Student: The target is a transcriptional regulator, or one domain of it: MEFKDNIPIYFQIEQYLYRQIVMGKIKAGEKIPSVRKLALELTVNVNTVQRALQEMNAQGILYTKRGEGNFVTEDTELLTKTKQALINNELDEFVQNMKKLGVKEDSLVSVLENYLKQSEGQDE

The starting binder is a nanobody: EVQLVESGGGLVQPGRSLTLSCAASGFTLSNYPMGWYRQAPGKQRELVAAIWLARTNYADSVKGRFTISRDNAKNSIYLQMNSLRPEDTALYYCAAESWVSQSTYWGQGTQVTVSS

A model of the two together, with the target as the first chain:
């Protein structure tokens, strides 16, 4: 993982973990990797990982079991809201990029529908 | 087009308060990690406060004095700055981060000057 210089590294670790949770790579109630394992995998200081996890615990996305580590919340409403916000971020970026390519807003639905029909036919 | 427009800066005495505003157009602000950054003369730009979903983060130097907030209906974020000190003097920027494209959208900034 490459980090931007002008954003605190612990905040970027939070963004990374939120994405792993939303994508379902770490499910509700599952244990996240240990502080040490995350520090090795991300090539960052252990203290920076600890700070990121502390902030996520304070926000309720993670909870701690004594002697067992940190786990993804079982609050499905919070997880759903988090996933929706990431999806909406993707949609905003998509709309902006399509406009830059000269696609009118009123054509976006049909463009996407045609693309998806091609993809569904190939997978079935 | 994407735009971020800051306002509310000015000259204030130490110990006083200011509220900065950032209005977004061309995107839905609540879908992005948002933040306030500042740059003092001769220093690098630094994060002051960030907001994403129900989560906020603050630089250690402003914790307890500054509060970031969001108004989705106005597509805006705010920075309430209390107990201002001369070291808070800087050009303050609003920024939006995309997790997917790693694009950062910046405003042009608003000047805050804290002096006797």
């Amino acid at each position: 993982m490459e980090f931007k210089d002008n954003i605190p590294i612990y905040f970027q670790i939070e963004q990374y973990l939120y994405r792993q949770i939303v994508m379902g790579k770490i499910k509700a109630g599952e244990k996240i990797p240990s502080v040490r394992k995350l520090a090795l995998e991300l090539t960052v200081n252990v203290n920076t990982v600890q700070r990121a996890l502390q902030e996520m615990n304070a926000q309720g996305i993670l909870y701690t079991k004594r002697g067992e580590g940190n786990f993804v919340t079982e609050d499905t409403e919070l997880l759903t809201k988090t996933k929706q916000a990431l999806i909406n971020n993707e949609l905003d970026e998509f709309v902006q990029n399509m406009k830059k390519l000269g696609v009118k807003e009123d054509s976006l639905v049909s463009v996407l529908e045609n693309y998806l029909k091609q993809s569904e036919g190939q997978d079935e | 087009e994407v735009q971020l427009v800051e306002s509310g800066g000015g000259l204030v005495q130490p110990g006083r308060s200011l509220t900065l505003s950032c209005a977004a157009s061309g995107f839905t602000l609540s879908n992005y990690p948002m933040g306030w950054y500042r740059q003092a003369p001769g220093k690098q730009r630094e994060l002051v406060a960030a907001i994403w979903l129900a989560r906020t983060n603050y630089a250690d130097s402003v914790k307890g004095r500054f509060t970031i907030s969001r108004d989705n209906a106005k597509n805006s974020i705010y920075l309430q700055m209390n107990s201002l000190r001369p070291e808070d003097t800087a050009l303050y920027y609003c920024a939006a981060e995309s997790w997917v494209s790693q694009s950062t959208y910046w405003g042009q900034g608003t000047q805050v000057t804290v002096s006797s």

Where do they meet?

Tutor: Mostly on the target's helices, where Phe11, Tyr18 and Leu86 offer hydrophobic surface and Asn89, Asp92 and Glu93 form a polar, acidic strip. All structures and outcomes here are computed, not measured in the lab. Numbering is sequential along each chain, not by an antibody scheme.

Student: Does Leu53→Tyr in the binder's CDR2 give the target a stronger partner than the starting design?

Tutor: No, a weaker one is predicted. Leu53 rests against target Thr82, and with tyrosine the binder cannot be placed reliably. The ring may be too bulky there.

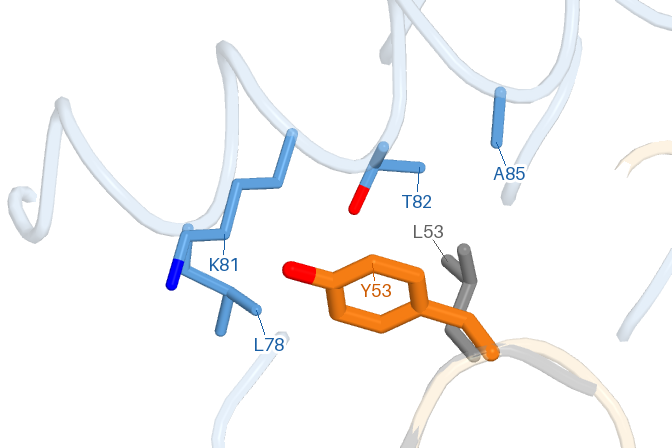
Leu53→Tyr overlaid on the earlier pose near target Thr82 and Ala85, with the old side chain gray, the new one orange and target residues blue. In every panel, a dashed line is a polar contact in that particular model; the text follows the consensus of the predictions, so the two can differ.

Student: Suppose Ala54→Asp, Trp99→Phe and Ser101→Thr were present. Would the binder be poorer?

Tutor: No, it is predicted to be about as good. In CDR3, Phe99 keeps tryptophan's contacts with target Gln15 and Leu86, loses Tyr18, and adds backbone hydrogen bonds with Arg19 and Asn89, perhaps an even trade. Binder positions 54 and 101 make little contact either way.

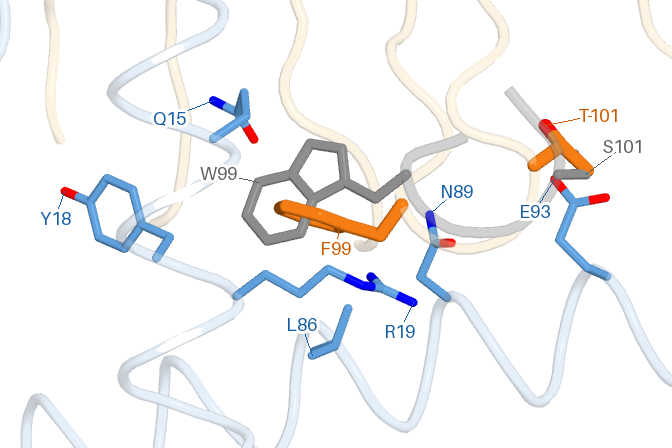
Trp99→Phe and Ser101→Thr with target Gln15, Tyr18, Leu86 and Glu93.

Student: Is the effect of Tyr32→Leu, Val100→Gly and Ser101→Gly on affinity positive, negative or null?

Tutor: Negative, as modelled, with no dependable pose. Leucine cannot reproduce Tyr32's hydrogen bonds to target Glu93 and Gln96, while the glycines remove Val100's packing against target Glu90 and may loosen CDR3. Any of these could be responsible.

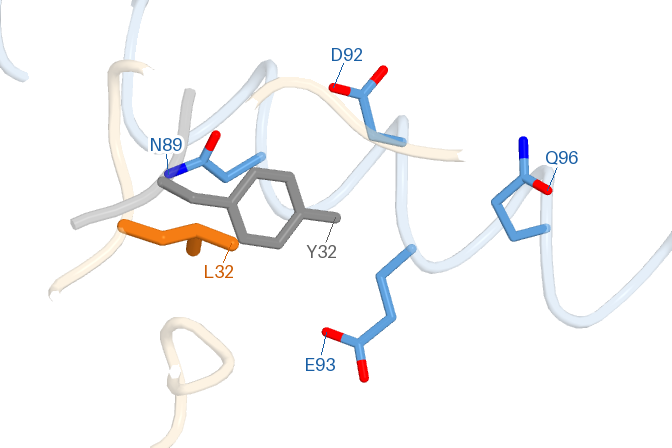
Tyr32→Leu with target Asn89, Asp92, Glu93 and Gln96.

Student: Does Thr104→Ile make a stronger partner?

Tutor: No, an equivalent one is predicted. Threonine grazes target Lys4, whereas isoleucine lies against target Phe11, a hydrophobic match that brings no evident benefit.

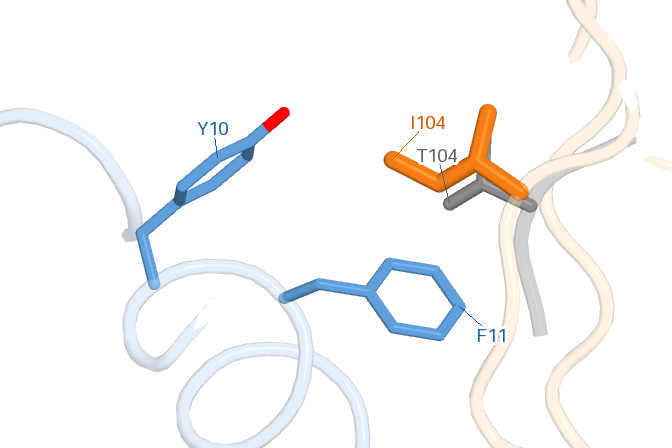
Thr104→Ile near target Tyr10 and Phe11, with the old binder overlaid on the new pose.

Student: With Arg55→Leu, Thr56→Tyr and Tyr105→Trp, would binding suffer?

Tutor: No, predicted binding holds level. Leu55 keeps target Gln59 and reaches Tyr18, and binder Tyr56 gains a backbone hydrogen bond with that glutamine. Trp105 trades a hydrogen bond to target Glu93 for packing, so gains and losses may cancel.

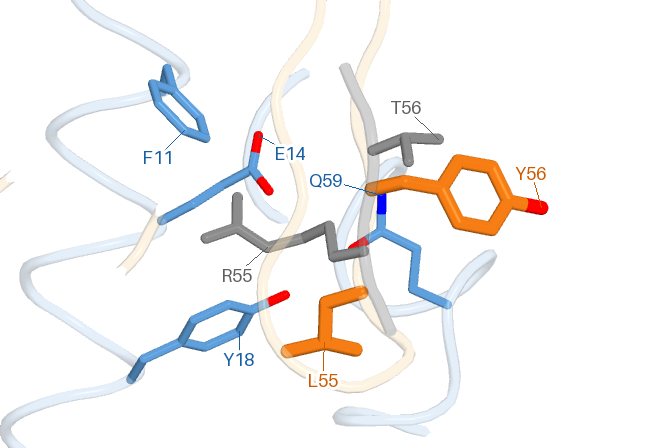
Arg55→Leu and Thr56→Tyr with target Tyr18 and Gln59.

Student: Which way does Ser98→Met move affinity, if at all?

Tutor: Down, in the prediction. Ser98 sits just within reach of target Asn89 and Glu93, and the variant has no trustworthy placement. A long nonpolar side chain probably crowds this polar spot.

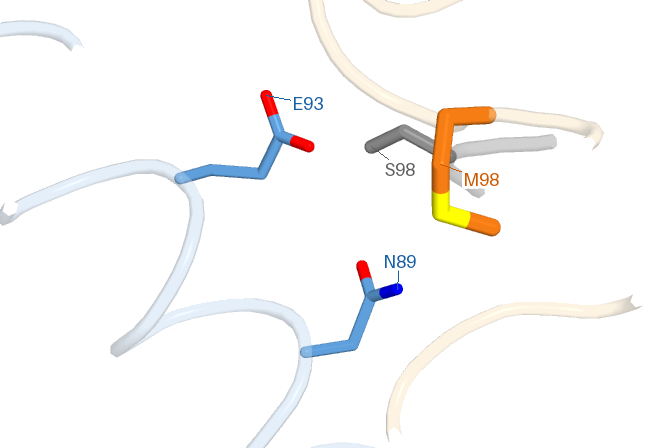
Ser98→Met overlaid on the earlier pose beside target Asn89 and Glu93.

Student: Do Pro33→Leu and Trp99→Phe give the target a stronger partner?

Tutor: No, a comparable one is expected. Leu33 brushes target Phe11 and Gln15, where proline has no steady contact. Phe99 again holds target Gln15 and Leu86 but loses Tyr18, while binder Val100 picks up target Asn89.

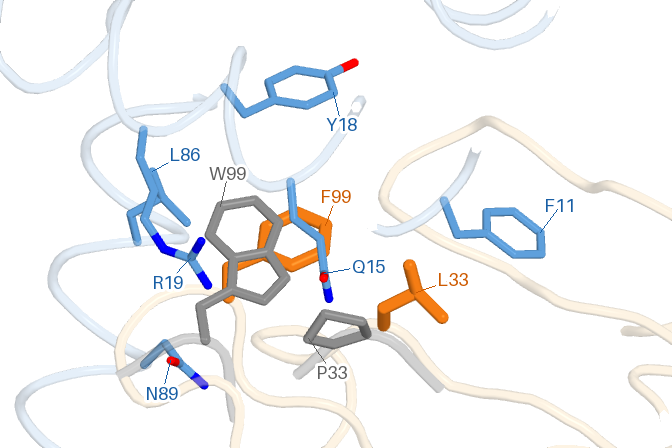
Trp99→Phe and Pro33→Leu with target Phe11, Gln15, Tyr18 and Leu86.

Student: Suppose the binder carried Asn31→Thr, Tyr32→Asp and Ser101→Arg. Would it be poorer?

Tutor: Yes, it is predicted to be poorer, and its position is uncertain. Asn31 hydrogen-bonds to target Asp92, and Tyr32 to target Glu93. Aspartate beside those acids may be repelled, though the replacements are not tested separately.

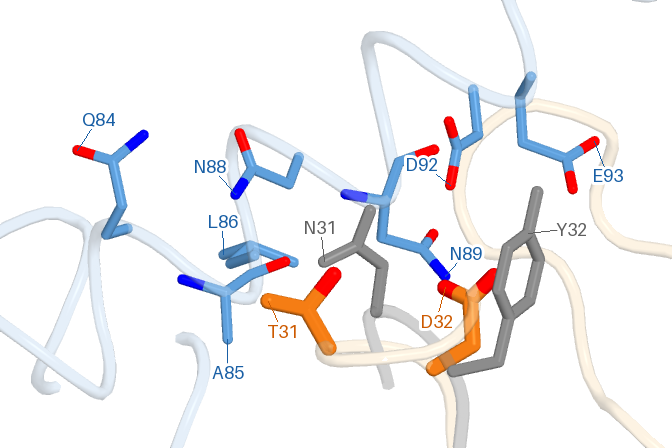
Asn31→Thr and Tyr32→Asp overlaid on the earlier pose near target Asn89, Asp92 and Glu93.

Student: Is Thr28→Lys positive, negative or null for affinity?

Tutor: Null, as computed. Both residues only skim target Asp92, so the added positive charge finds no salt bridge.

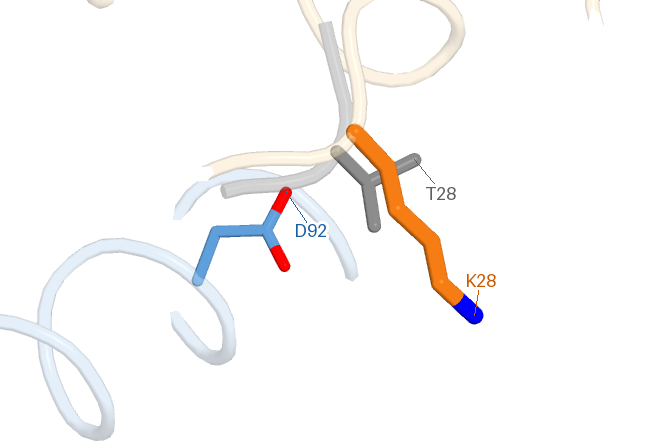
Thr28→Lys beside target Asp92.

Student: Would Leu53→Ser with Arg55→His make a stronger partner?

Tutor: No, the modelled partner is equivalent. Ser53 gives up target Thr82 and just reaches Lys81, while His55 keeps target Gln59 and adds Tyr18. Leucine's packing seems dispensable in this combination.

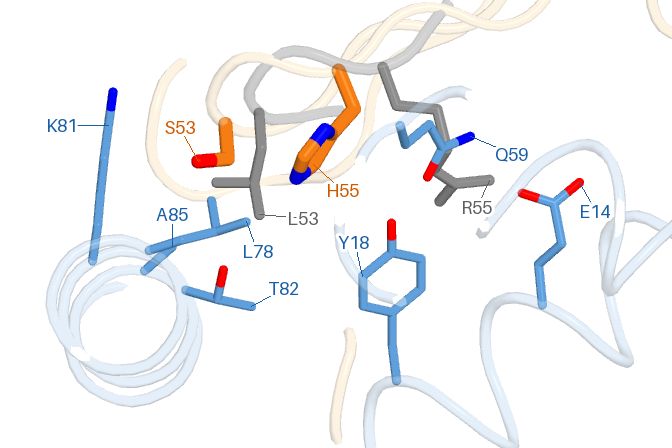
Arg55→His and Leu53→Ser with target Tyr18, Gln59, Lys81 and Thr82.

Student: If Tyr58→Phe were present, would the binder be worse?

Tutor: No, about as good, by prediction. Either ring only grazes target Tyr10, and phenylalanine also brushes target Arg51. The hydroxyl appears to contribute little.

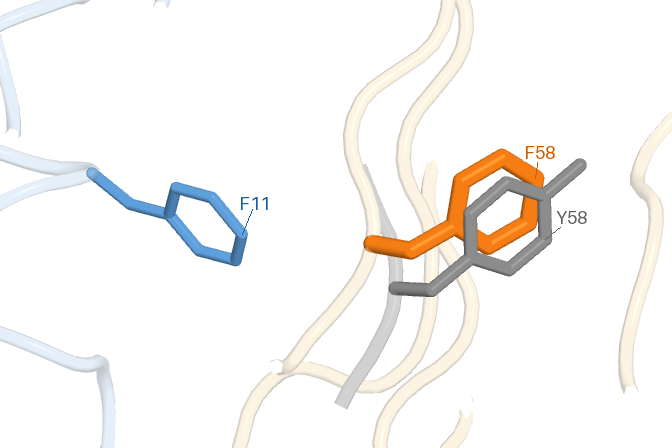
Tyr58→Phe with target Phe11.

Student: What is the effect on affinity of Asn31→Glu, Tyr32→Leu and Ser103→Tyr?

Tutor: The predicted effect is negative, and no convincing pose emerges. Glu31 would bring negative charge toward target Asp92, and Leu32 lacks tyrosine's hydrogen-bonding hydroxyl. Ser103 hardly meets target Lys4, but added bulk there could also matter.

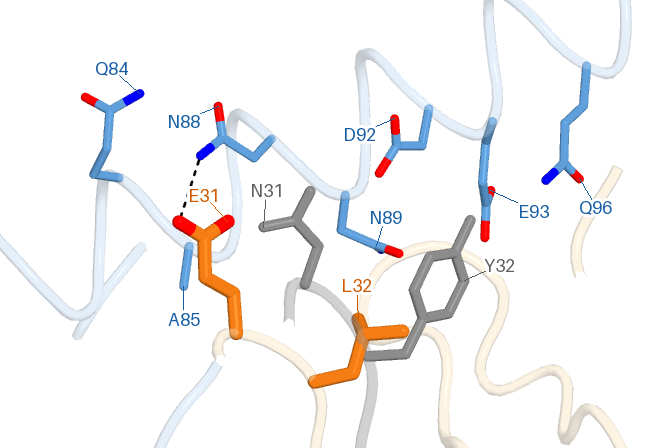
Asn31→Glu and Tyr32→Leu with target Asn88, Asn89, Asp92 and Glu93.

Student: Do Asn31→Ser, Ala54→Pro and Ser101→Phe yield a stronger partner?

Tutor: No, a weaker one is expected, without a settled placement. Serine may be too short to keep Asn31's hydrogen bond to target Asp92. The other two positions make little contact, though proline could distort CDR2 and phenylalanine could crowd target Glu93.

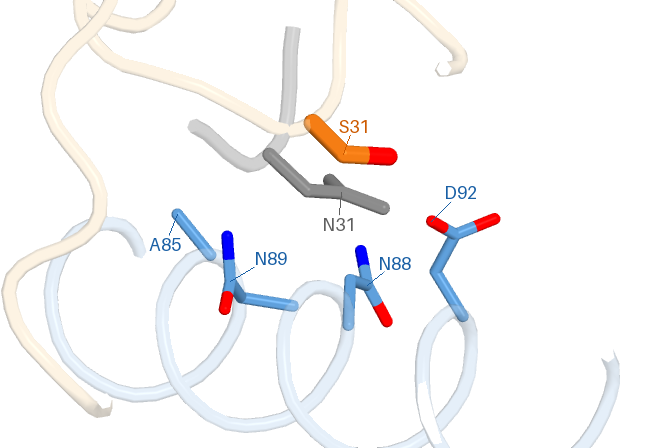
Asn31→Ser with target Ala85, Asn88, Asn89 and Asp92.

Student: Suppose Arg55→Tyr and Trp99→His were present. Would binding be poorer?

Tutor: No, predicted binding is much the same. His99 retains target Leu86 but loses Gln15 and Tyr18. Tyr55 keeps target Gln59 and adds Leu78, which, with new packing elsewhere, may compensate. The working design is still the starting sequence.

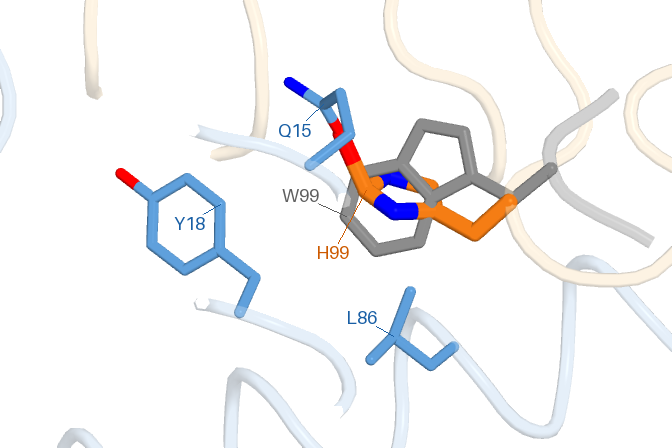
Trp99→His with target Gln15, Tyr18 and Leu86.

Student: Is the effect of Arg55→Gly positive, negative or null?

Tutor: Positive for predicted affinity, so Gly55 enters the working design. Arginine's packing against target Gln59 dwindles to a light touch, and binder Asn57 gains target Glu55. That gain also appears in neutral variants, so the contacts don't explain the result. Since leucine, histidine and tyrosine here bring no benefit in their combinations, glycine's small size or flexibility may let CDR2 settle.

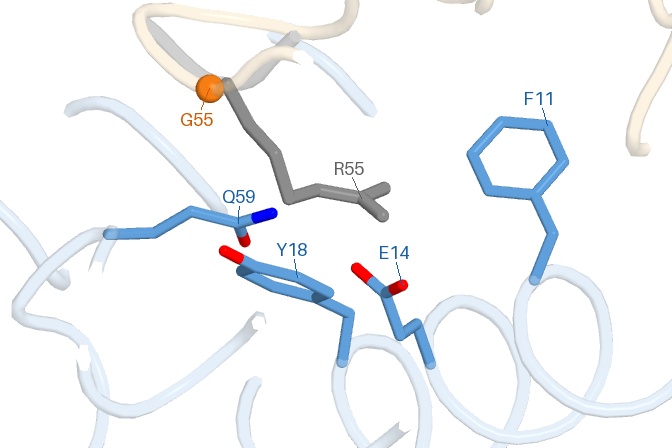
Arg55→Gly with target Tyr18 and Gln59.

Student: Do Glu97→Leu, Gln102→Leu and Thr104→Ile give the target a stronger partner than this working design?

Tutor: Yes, a far stronger one is predicted, and all three carry forward. Position 97 exchanges a salt bridge with target Lys4 and contact with Ile7 for packing against Phe11. Position 102 loses a backbone hydrogen bond with target Lys4 but now lies against Lys4, Gln12 and Gln15. Ile104 grazes target Ile7 instead of Lys4.

Covering this surface with nonpolar side chains plausibly outweighs the lost polar bonds, for which water competes. Ile104 alone is neutral in the starting design, which points toward the leucines without isolating either.

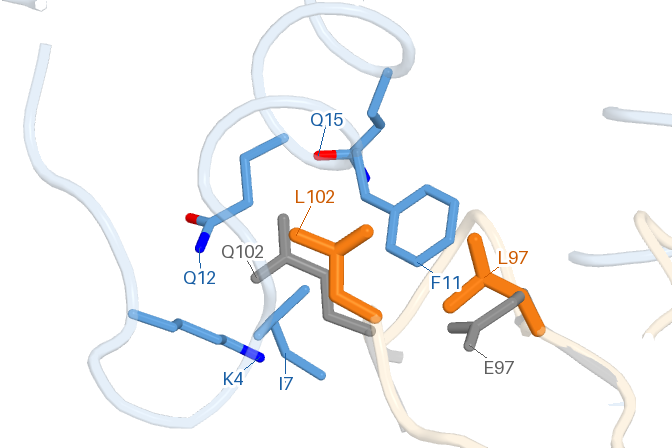
Gln102→Leu and Glu97→Leu near target Lys4, Phe11, Gln12 and Gln15, with the old binder overlaid on the new pose.

Student: Suppose Trp99→Phe and Val100→Ala were added. Would the binder become poorer?

Tutor: No, it is predicted to become better, and both are kept. Phe99 preserves the working design's packing against target Glu14, Gln15, Tyr18 and Leu86, and swaps packing on Asn89 for Phe11. Ala100 keeps valine's contacts with target Asn89, Glu90 and Glu93, adding a backbone hydrogen bond with Asn89. Binder Asn31 and Tyr32 also gain hydrogen bonds to target Asp92 and Glu93, respectively.

The smaller pair may seat more snugly. Earlier Phe99 variants are neutral, so the benefit could depend on Ala100 or on the altered surroundings.

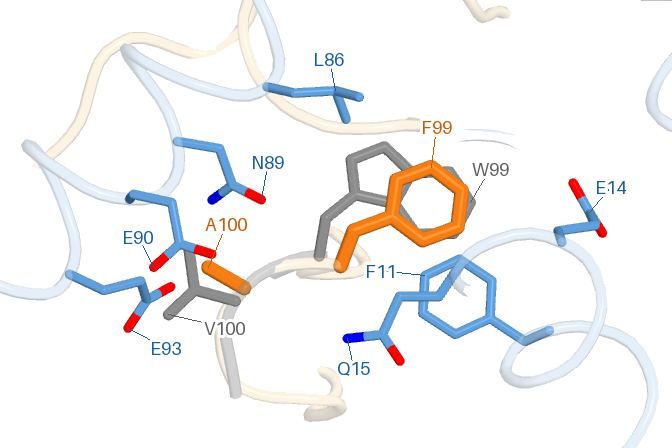
Trp99→Phe and Val100→Ala with target Phe11, Gln15, Leu86, Asn89 and Glu93.

Student: Which design is best overall?

Tutor: The one carrying Arg55→Gly, Glu97→Leu, Trp99→Phe, Val100→Ala, Gln102→Leu and Thr104→Ile. It is predicted to bind far better than the start, with moderate confidence in its interface.

Its sequence is: EVQLVESGGGLVQPGRSLTLSCAASGFTLSNYPMGWYRQAPGKQRELVAAIWLAGTNYADSVKGRFTISRDNAKNSIYLQMNSLRPEDTALYYCAALSFASLSIYWGQGTQVTVSS

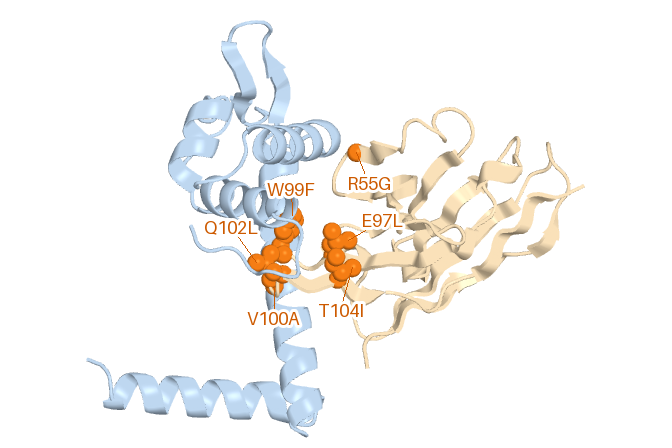
The whole final complex, with the target pale blue, the binder pale orange and side chains that differ from the start as orange spheres.

Student: What does this target want from a binder?

Tutor: The predictions favor a hydrophobic CDR3 face, with Leu97, Phe99 and Leu102 gathered around target Phe11, and binder Ile104 against target Ile7. The ring at binder position 99 also covers target Tyr18 and Leu86. Along the target's Asn89, Asp92 and Glu93, they favor hydrogen-bonding side chains, here the binder's Asn31, Tyr32, Ser98 and Tyr105, beside a small Ala100. In CDR2 they prefer glycine at 55.

They argue against extra bulk like tyrosine at binder position 53 or methionine at 98. They also favor leaving Asn31 and Tyr32 alone: every variant replacing either is predicted to bind worse, although each carries other replacements too.